The target was the W2 domain of Drosophila melanogaster eukaryotic translation initiation factor 5.

Target sequence: DKTEKERIDIFYELVKDKRDKKQLDDVQTHKELVIEAERLDIINKAPLVLAELLFTENIIKDVQKNRPLLLRFTLNNPKAQRYLIGGVEQTVELHKGILMSKVAGIFKLFYDLDILDEAVILEWAQKVSKRHVSKNIAAEIHEKAMPFVLWLKNAEEESSES

Starting minibinder, 76 residues: MTLEEARRIVREAGDALLAAHRAGKLSPRETYKRFRKVVLYMALELYDERIIEENTELLERLYREYDGDDFRRQAQ

Predicted starting complex, target first:
């Protein structure tokens, strides 16, 4: 019997191997990764691995390049989306000099690409979590995301004007 | 699932969403996002983007009504 950490490590090595062989653009590779994440019973946490291996200080380009793969895990899966936000927090923490000022735009882009749902983002915004990054970084990320969070709430209210 | 089943699901979802939108029960943003997600889900299940191509005109029309660039202009 393998621990969850061991199962996640297996998935990590598989994704890393596919990335290093430049096979992550291939639809068959996407299918293989989903099947393996399901077999390993870590489908909801897979986005943490994907974020660690695929996102750099150029996350805006990275998410667009990897949108089809990410959607295989996140579409209609709120738990996977919550873990992906954790991965984004970790990416911002690692590159805070470049990315902290871009947090609102990063969240807007993930929303526009259908990778993060409004409900998941609004739920996340309600409570600062220290699960994935330090307390101070988490608080700052939430502060920087607030213009986008407010935009989401205000746009929802506009539906009654038409 | 077959392509024909996906087309039926998308048509039925689109009709219901547009009806709710015309009735004032659904914002332009929500109408666009929900329809787009149905189309996207079908394309992923089929491994076939033709369902997206077939619905591009409606998606573009709904996107224009939603004005998806509004946040970026306000944030600058």
């Amino acid at each position: 019997d393998k621990t969850e950490k061991e199962r996640i490590d297996i998935f990590y090595e598989l994704v890393k191997d596919k990335r290093d062989k430049k096979q992550l653009d291939d639809v068959q590779t996407h299918k293989e990764l989903v099947i393996e994440a399901e077999r390993l019973d870590i489908i909801n946490k897979a986005p943490l691995v994907l974020a660690e291996l695929l996102f750099t200080e150029n996350i805006i380009k990275d998410v667009q390049k990897n949108r089809p793969l990410l959607l295989r895990f996140t579409l209609n899966n709120p738990k996977a989306q919550r873990y992906l936000i954790g991965g984004v927090e970790q990416t911002v923490e690692l590159h805070k000099g470049i990315l902290m000022s871009k947090v609102a735009g990063i969240f807007k882009l993930f929303y526009d690409l259908d990778i993060l749902d409004e409900a998941v983002i609004l739920e996340w915004a309600q409570k600062v979590s220290k699960r994935h990054v330090s307390k101070n970084i988490a608080a700052e990320i939430h502060e920087k995301a607030m213009p986008f969070v407010l935009w989401l709430k205000n746009a929802e209210e506009e539906s009654s004007e038409s | 699932m077959t392509l024909e089943e996906a087309r039926r699901i998308v048509r039925e979802a689109g009709d219901a969403l547009l009806a709710a939108h015309r009735a004032g029960k659904l914002s332009p943003r929500e109408t666009y996002k929900r329809f787009r997600k149905v189309v996207l889900y079908m394309a992923l299940e089929l491994y076939d983007e033709r369902i997206i191509e077939e619905n591009t005109e409606l998606l573009e029309r709904l996107y224009r009504e939603y004005d998806g660039d509004d946040f970026r202009r306000q944030a600058q």

All structures, and all gains, losses and ties in binding, were computed rather than measured.

## Variant 1: R29M

Binder R29, in helix 2, formed a salt bridge with target E118, hydrogen-bonded to the L152 backbone and lay against L152 and A155. R29M was predicted to weaken binding relative to the starting design, which stayed the parent. The variant could not be placed reliably on the target. Methionine can replace neither polar interaction, which probably explained the loss.

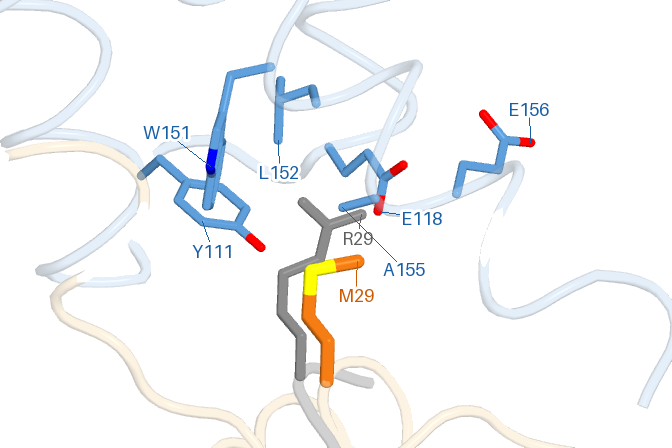
R29M, with the old side chain gray, the new one orange, and target residues including E118, L152 and A155 blue. These views use one predicted model apiece and draw its polar contacts as dashes; the text counts only contacts that most of the models share.

## Variant 2: L26H

Binder L26, in a loop, had no persistent target contact. Under L26H, predicted binding was essentially unaffected, and the parent was kept. The histidine only grazed target S159, suggesting a peripheral position.

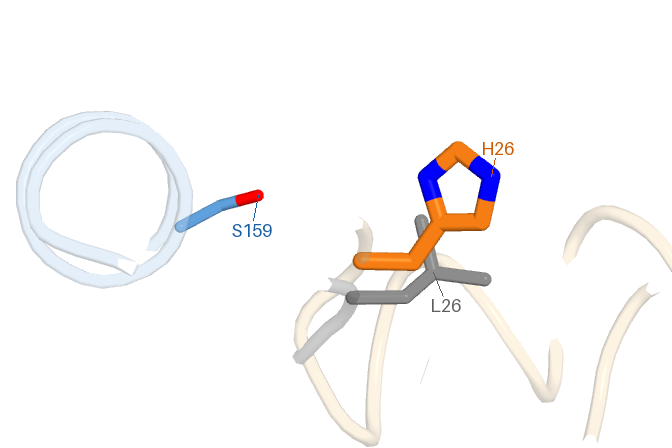
L26H beside target S159.

## Variant 3: L44D

Binder L44, in helix 2, rested on target R72 and hydrogen-bonded to it through its own backbone. After L44D, the binder showed a large loss in predicted affinity, so leucine stayed. No dependable binding geometry emerged. Although aspartate might seem a natural partner for arginine, this site probably needed leucine's nonpolar bulk.

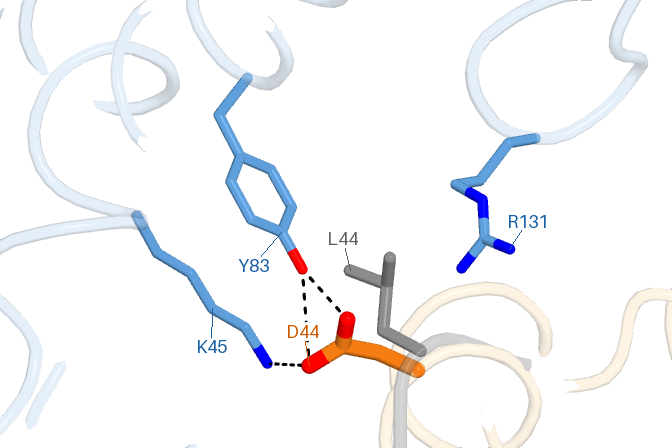
L44D with target K45, Y83 and R131, the old binder overlaid on the new pose.

## Variant 4: E30H+D70A

Binder E30, in helix 2, sat near the like charges of target E118 and E156, while binder D70, in helix 4, brushed target W151. E30H+D70A improved predicted binding and became the parent.

Binder H30 hydrogen-bonded to target E118 and lay against both glutamates, and binder R29 gained a hydrogen bond to target Y111. The new alanine remained marginal. Relief of charge repulsion at position 30 was a plausible cause, though neither substitution was tested alone.

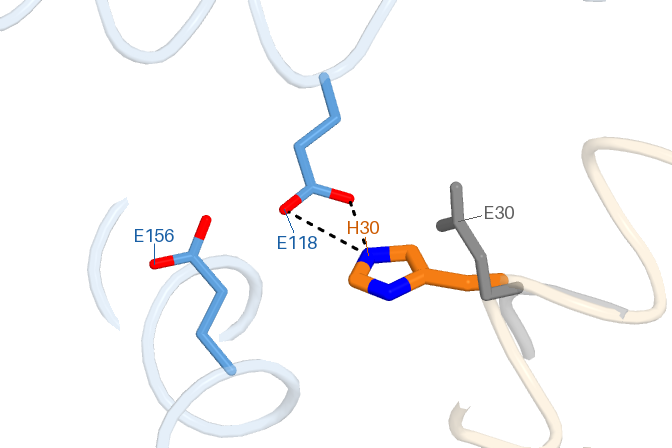
E30H with target E118 and E156.

## Variant 5: Y47D

Binder Y47, in a loop, lay across target V27, K31 and R72. Under Y47D, modelled binding was probably worse, and the parent was retained. The aspartate formed salt bridges with target K31 and R72, but the ring's packing disappeared and binder L44 lost its hold on target R72. Those losses may have outweighed the new charge pairs.

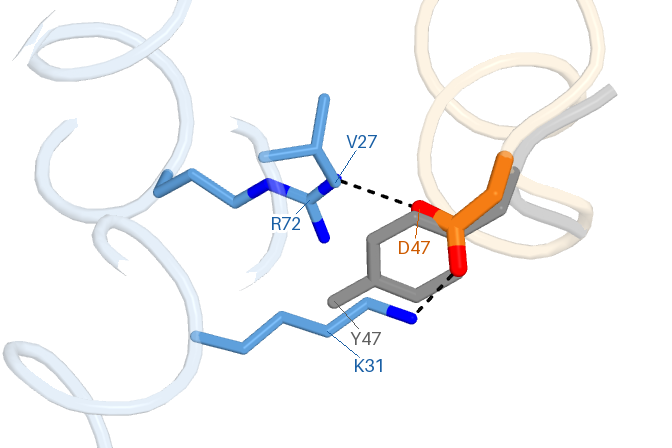
Y47D with target V27, K31 and R72.

## Variant 6: K25E+Y47D+G68S

In the binder's loops, K25 had no lasting contact and Y47 covered target V27, K31 and R72. The backbone of binder G68, in helix 4, hydrogen-bonded to target K108. After K25E+Y47D+G68S, computed affinity fell below the parent's, and the set was dropped.

Binder E25 made no stable contact, and S68 kept the backbone bond. Binder D47 formed the same salt bridges as before, and L44 again let go of target R72. That recurring loss may have contributed, but the other substitutions could not be excluded.

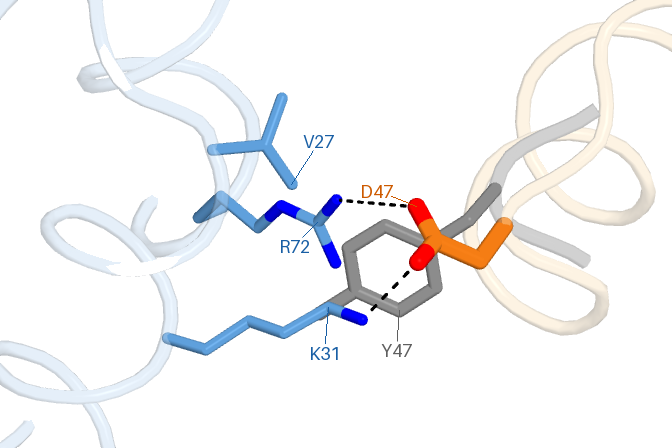
Y47D in the triple variant, with target V27, K31 and R72.

## Variant 7: F71Y

Binder F71, in helix 4, nestled among target K108, P147, F148 and W151. F71Y had no appreciable effect on predicted binding and was not kept. Tyrosine retained all those partners except P147, suggesting that either aromatic ring suited this largely nonpolar patch.

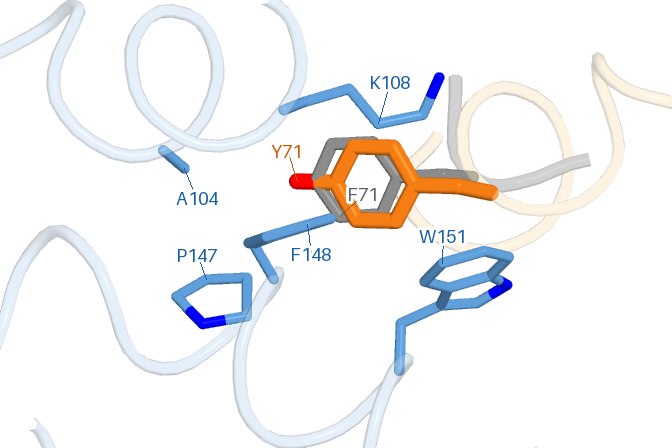
F71Y with target A104, K108, P147, F148 and W151.

## Variant 8: Y41A

Binder Y41, in helix 2, leaned on target L75. Under Y41A, predicted binding was better, and this variant became the parent. Alanine made only glancing contact with target L75 and N76. The ring was apparently dispensable, but the contacts did not explain the gain.

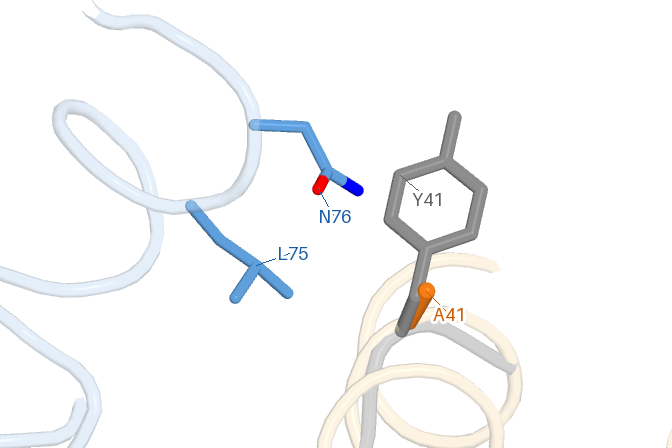
Y41A with target L75 and N76.

## Variant 9: R29D+H30D+K33F

All three positions lay in binder helix 2. R29 paired with target E118, touched W151 and hydrogen-bonded to Y111 and the L152 backbone. Binder H30 also bonded to target E118, while binder K33 engaged target Y111 and formed a salt bridge with D114. After R29D+H30D+K33F, predicted affinity dropped far below that of the parent, which was retained.

The model gave no trustworthy placement. Removing two positive charges and adding two negative ones beside an acidic surface probably turned attraction into repulsion, although the individual shares were unresolved.

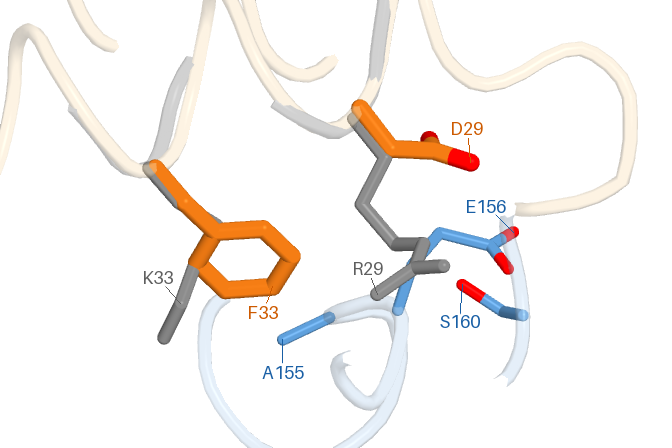
R29D and K33F with target A155, E156 and S160, the old binder overlaid on the new pose.

## Variant 10: R36I+Y47D+R72D

Binder R36, in helix 2, paired with target D114 and hydrogen-bonded to the D112 backbone, but sat near the positive target R67. Binder Y47 still covered target V27, K31 and R72. The binder's own R72, in helix 4, had no consistent contact in this parent. R36I+Y47D+R72D improved computed binding, and all three were carried forward.

Binder I36 rested against target D114, with no charge to repel R67. Binder D72 formed a salt bridge with target K108, despite the nearby acidic D112. Binder D47 bridged to target K31 and R72, this time also packing against V27 and K31, while binder L44 kept its hold on target R72. Better charge matching may have helped, but no single substitution could be credited, particularly as Y47D alone had looked unfavorable.

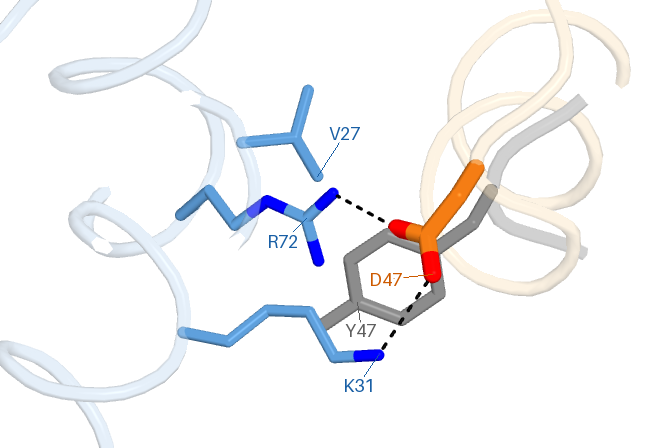
Y47D in this combination, with target V27, K31 and R72.

## Variant 11: E53R+L59I

Binder E53 and L59, in helix 3, had no regular target partners. Under E53R+L59I, predicted binding was about the same, and the parent stood. Neither new side chain engaged the target, which likely explained the tie.

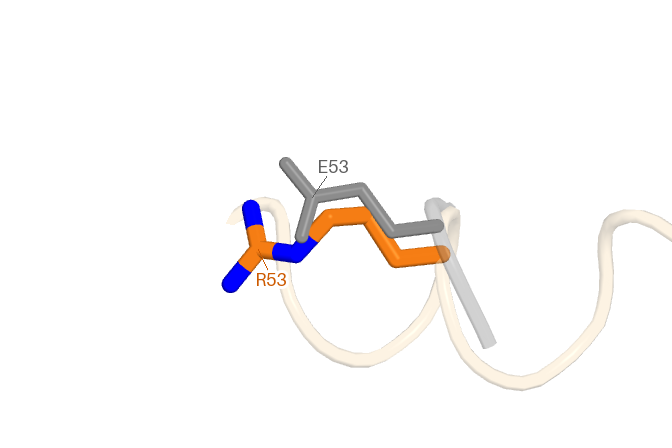
E53R, with no target residue near enough to draw.

## Variant 12: H21K

Binder H21, in helix 1, made no sustained target contact. After H21K, the binder showed a slight gain in predicted affinity and became the parent. Lysine found no steady partner either, so the contacts offered no explanation.

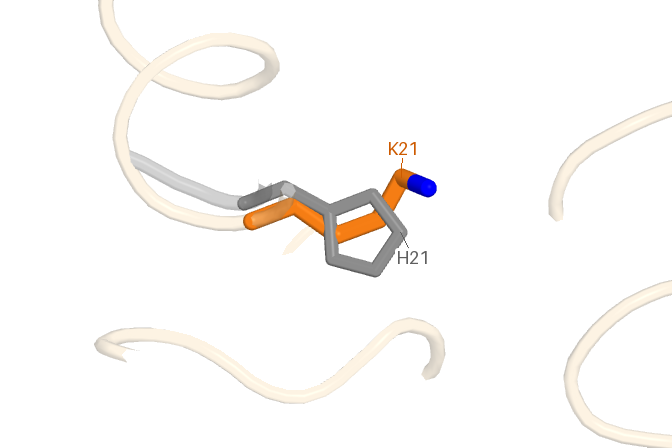
H21K, with no target residue near enough to draw.

## Variant 13: E53R

Binder E53, in helix 3, still lacked a stable target contact. E53R alone left modelled binding roughly unchanged and was not adopted. The arginine hydrogen-bonded to the backbone of target D25 and touched P68. Losses elsewhere, including the bond from binder L44 to target R72, may have offset these additions.

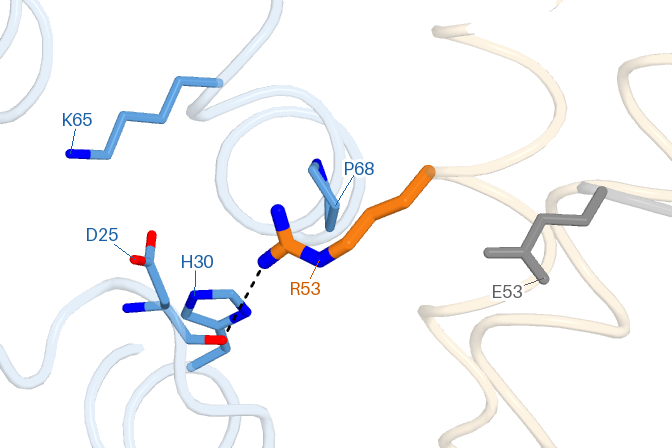
E53R with target D25, H30, K65 and P68, the old binder overlaid on the new pose.

## Variant 14: K37R+G68V

Binder K37, in helix 2, lay against target L75 and paired with D117, while the binder's G68 backbone bonded to target K108. Under K37R+G68V, predicted binding was worse, and neither was kept.

Both new residues preserved those interactions, but contacts shifted elsewhere: binder R29 left target A155, and binder I36 left target D114. Bulkier side chains may have disturbed the fit, though the two effects could not be separated.

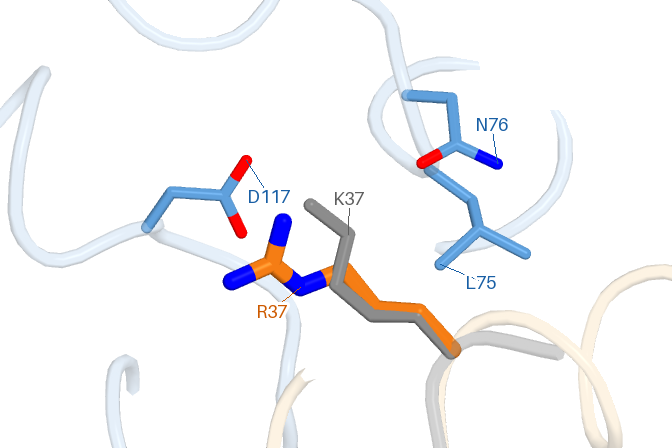
K37R with target L75, N76 and D117.

## Variant 15: I36T+L59I+A75L

Binder I36 touched target D114, whereas binder L59 in helix 3 and A75 in helix 4 had no lasting contacts. After I36T+L59I+A75L, computed affinity was about level with the parent's, and the set was not adopted. Binder T36 only skimmed target D114, binder I59 stayed unengaged, and binder L75 reached target A104. Small packing gains and losses may have cancelled.

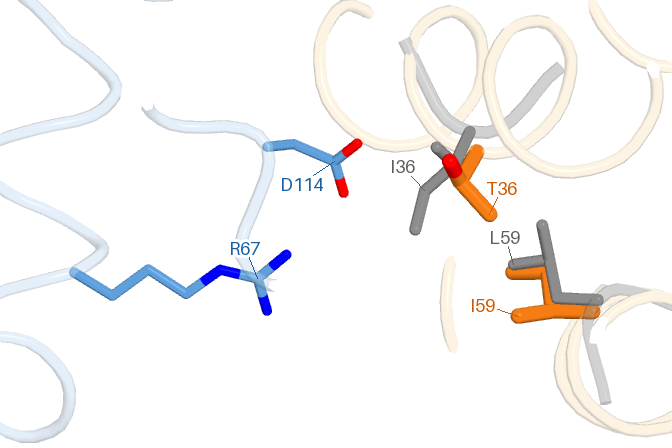
I36T and L59I, with target R67 and D114.

## What the predictions favored

The best design was variant 12, carrying H21K+E30H+R36I+Y41A+Y47D+D70A+R72D. Its predicted binding was far better than the start's, and its interface was modelled with confidence.

Final sequence: MTLEEARRIVREAGDALLAAKRAGKLSPRHTYKRFIKVVLAMALELDDERIIEENTELLERLYREYDGDAFDRQAQ

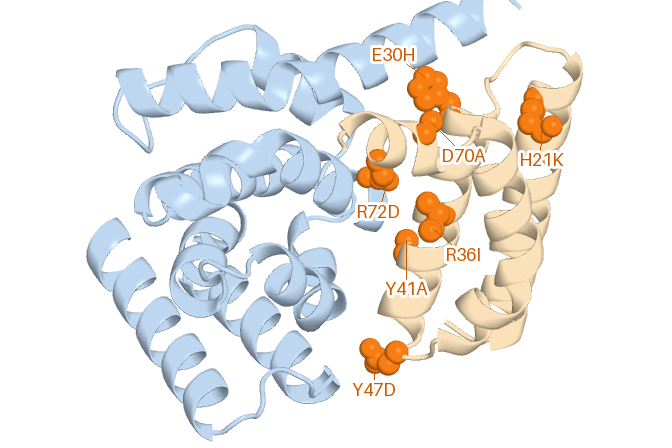
The final complex, with the target pale blue, the binder pale orange and side chains that differ from the start as orange spheres.

Binder helix 2 carried most of the interface. The predictions favored positive side chains at binder positions 29, 33 and 37, facing target E118, D114 and D117 respectively, with a nonacidic hydrogen-bonding residue at 30. Binder leucines 40 and 44 supplied nonpolar packing around target L71 and R72, while alanine was preferred to tyrosine at 41.

In binder helix 4, either phenylalanine or tyrosine at 71 suited the patch around target F148 and W151. Aspartates at binder 47 and 72, facing basic target residues, were favored only in combination with each other and an uncharged residue at 36.

The predictions argued against removing binder R29, making the 29–33 stretch acidic, or placing aspartate at 44. Both variants that replaced binder G68 also fared worse, though each carried other substitutions. New salt bridges did not ensure better predicted binding, and the variants that gained them while binder L44 lost its packing against target R72 appeared less favorable.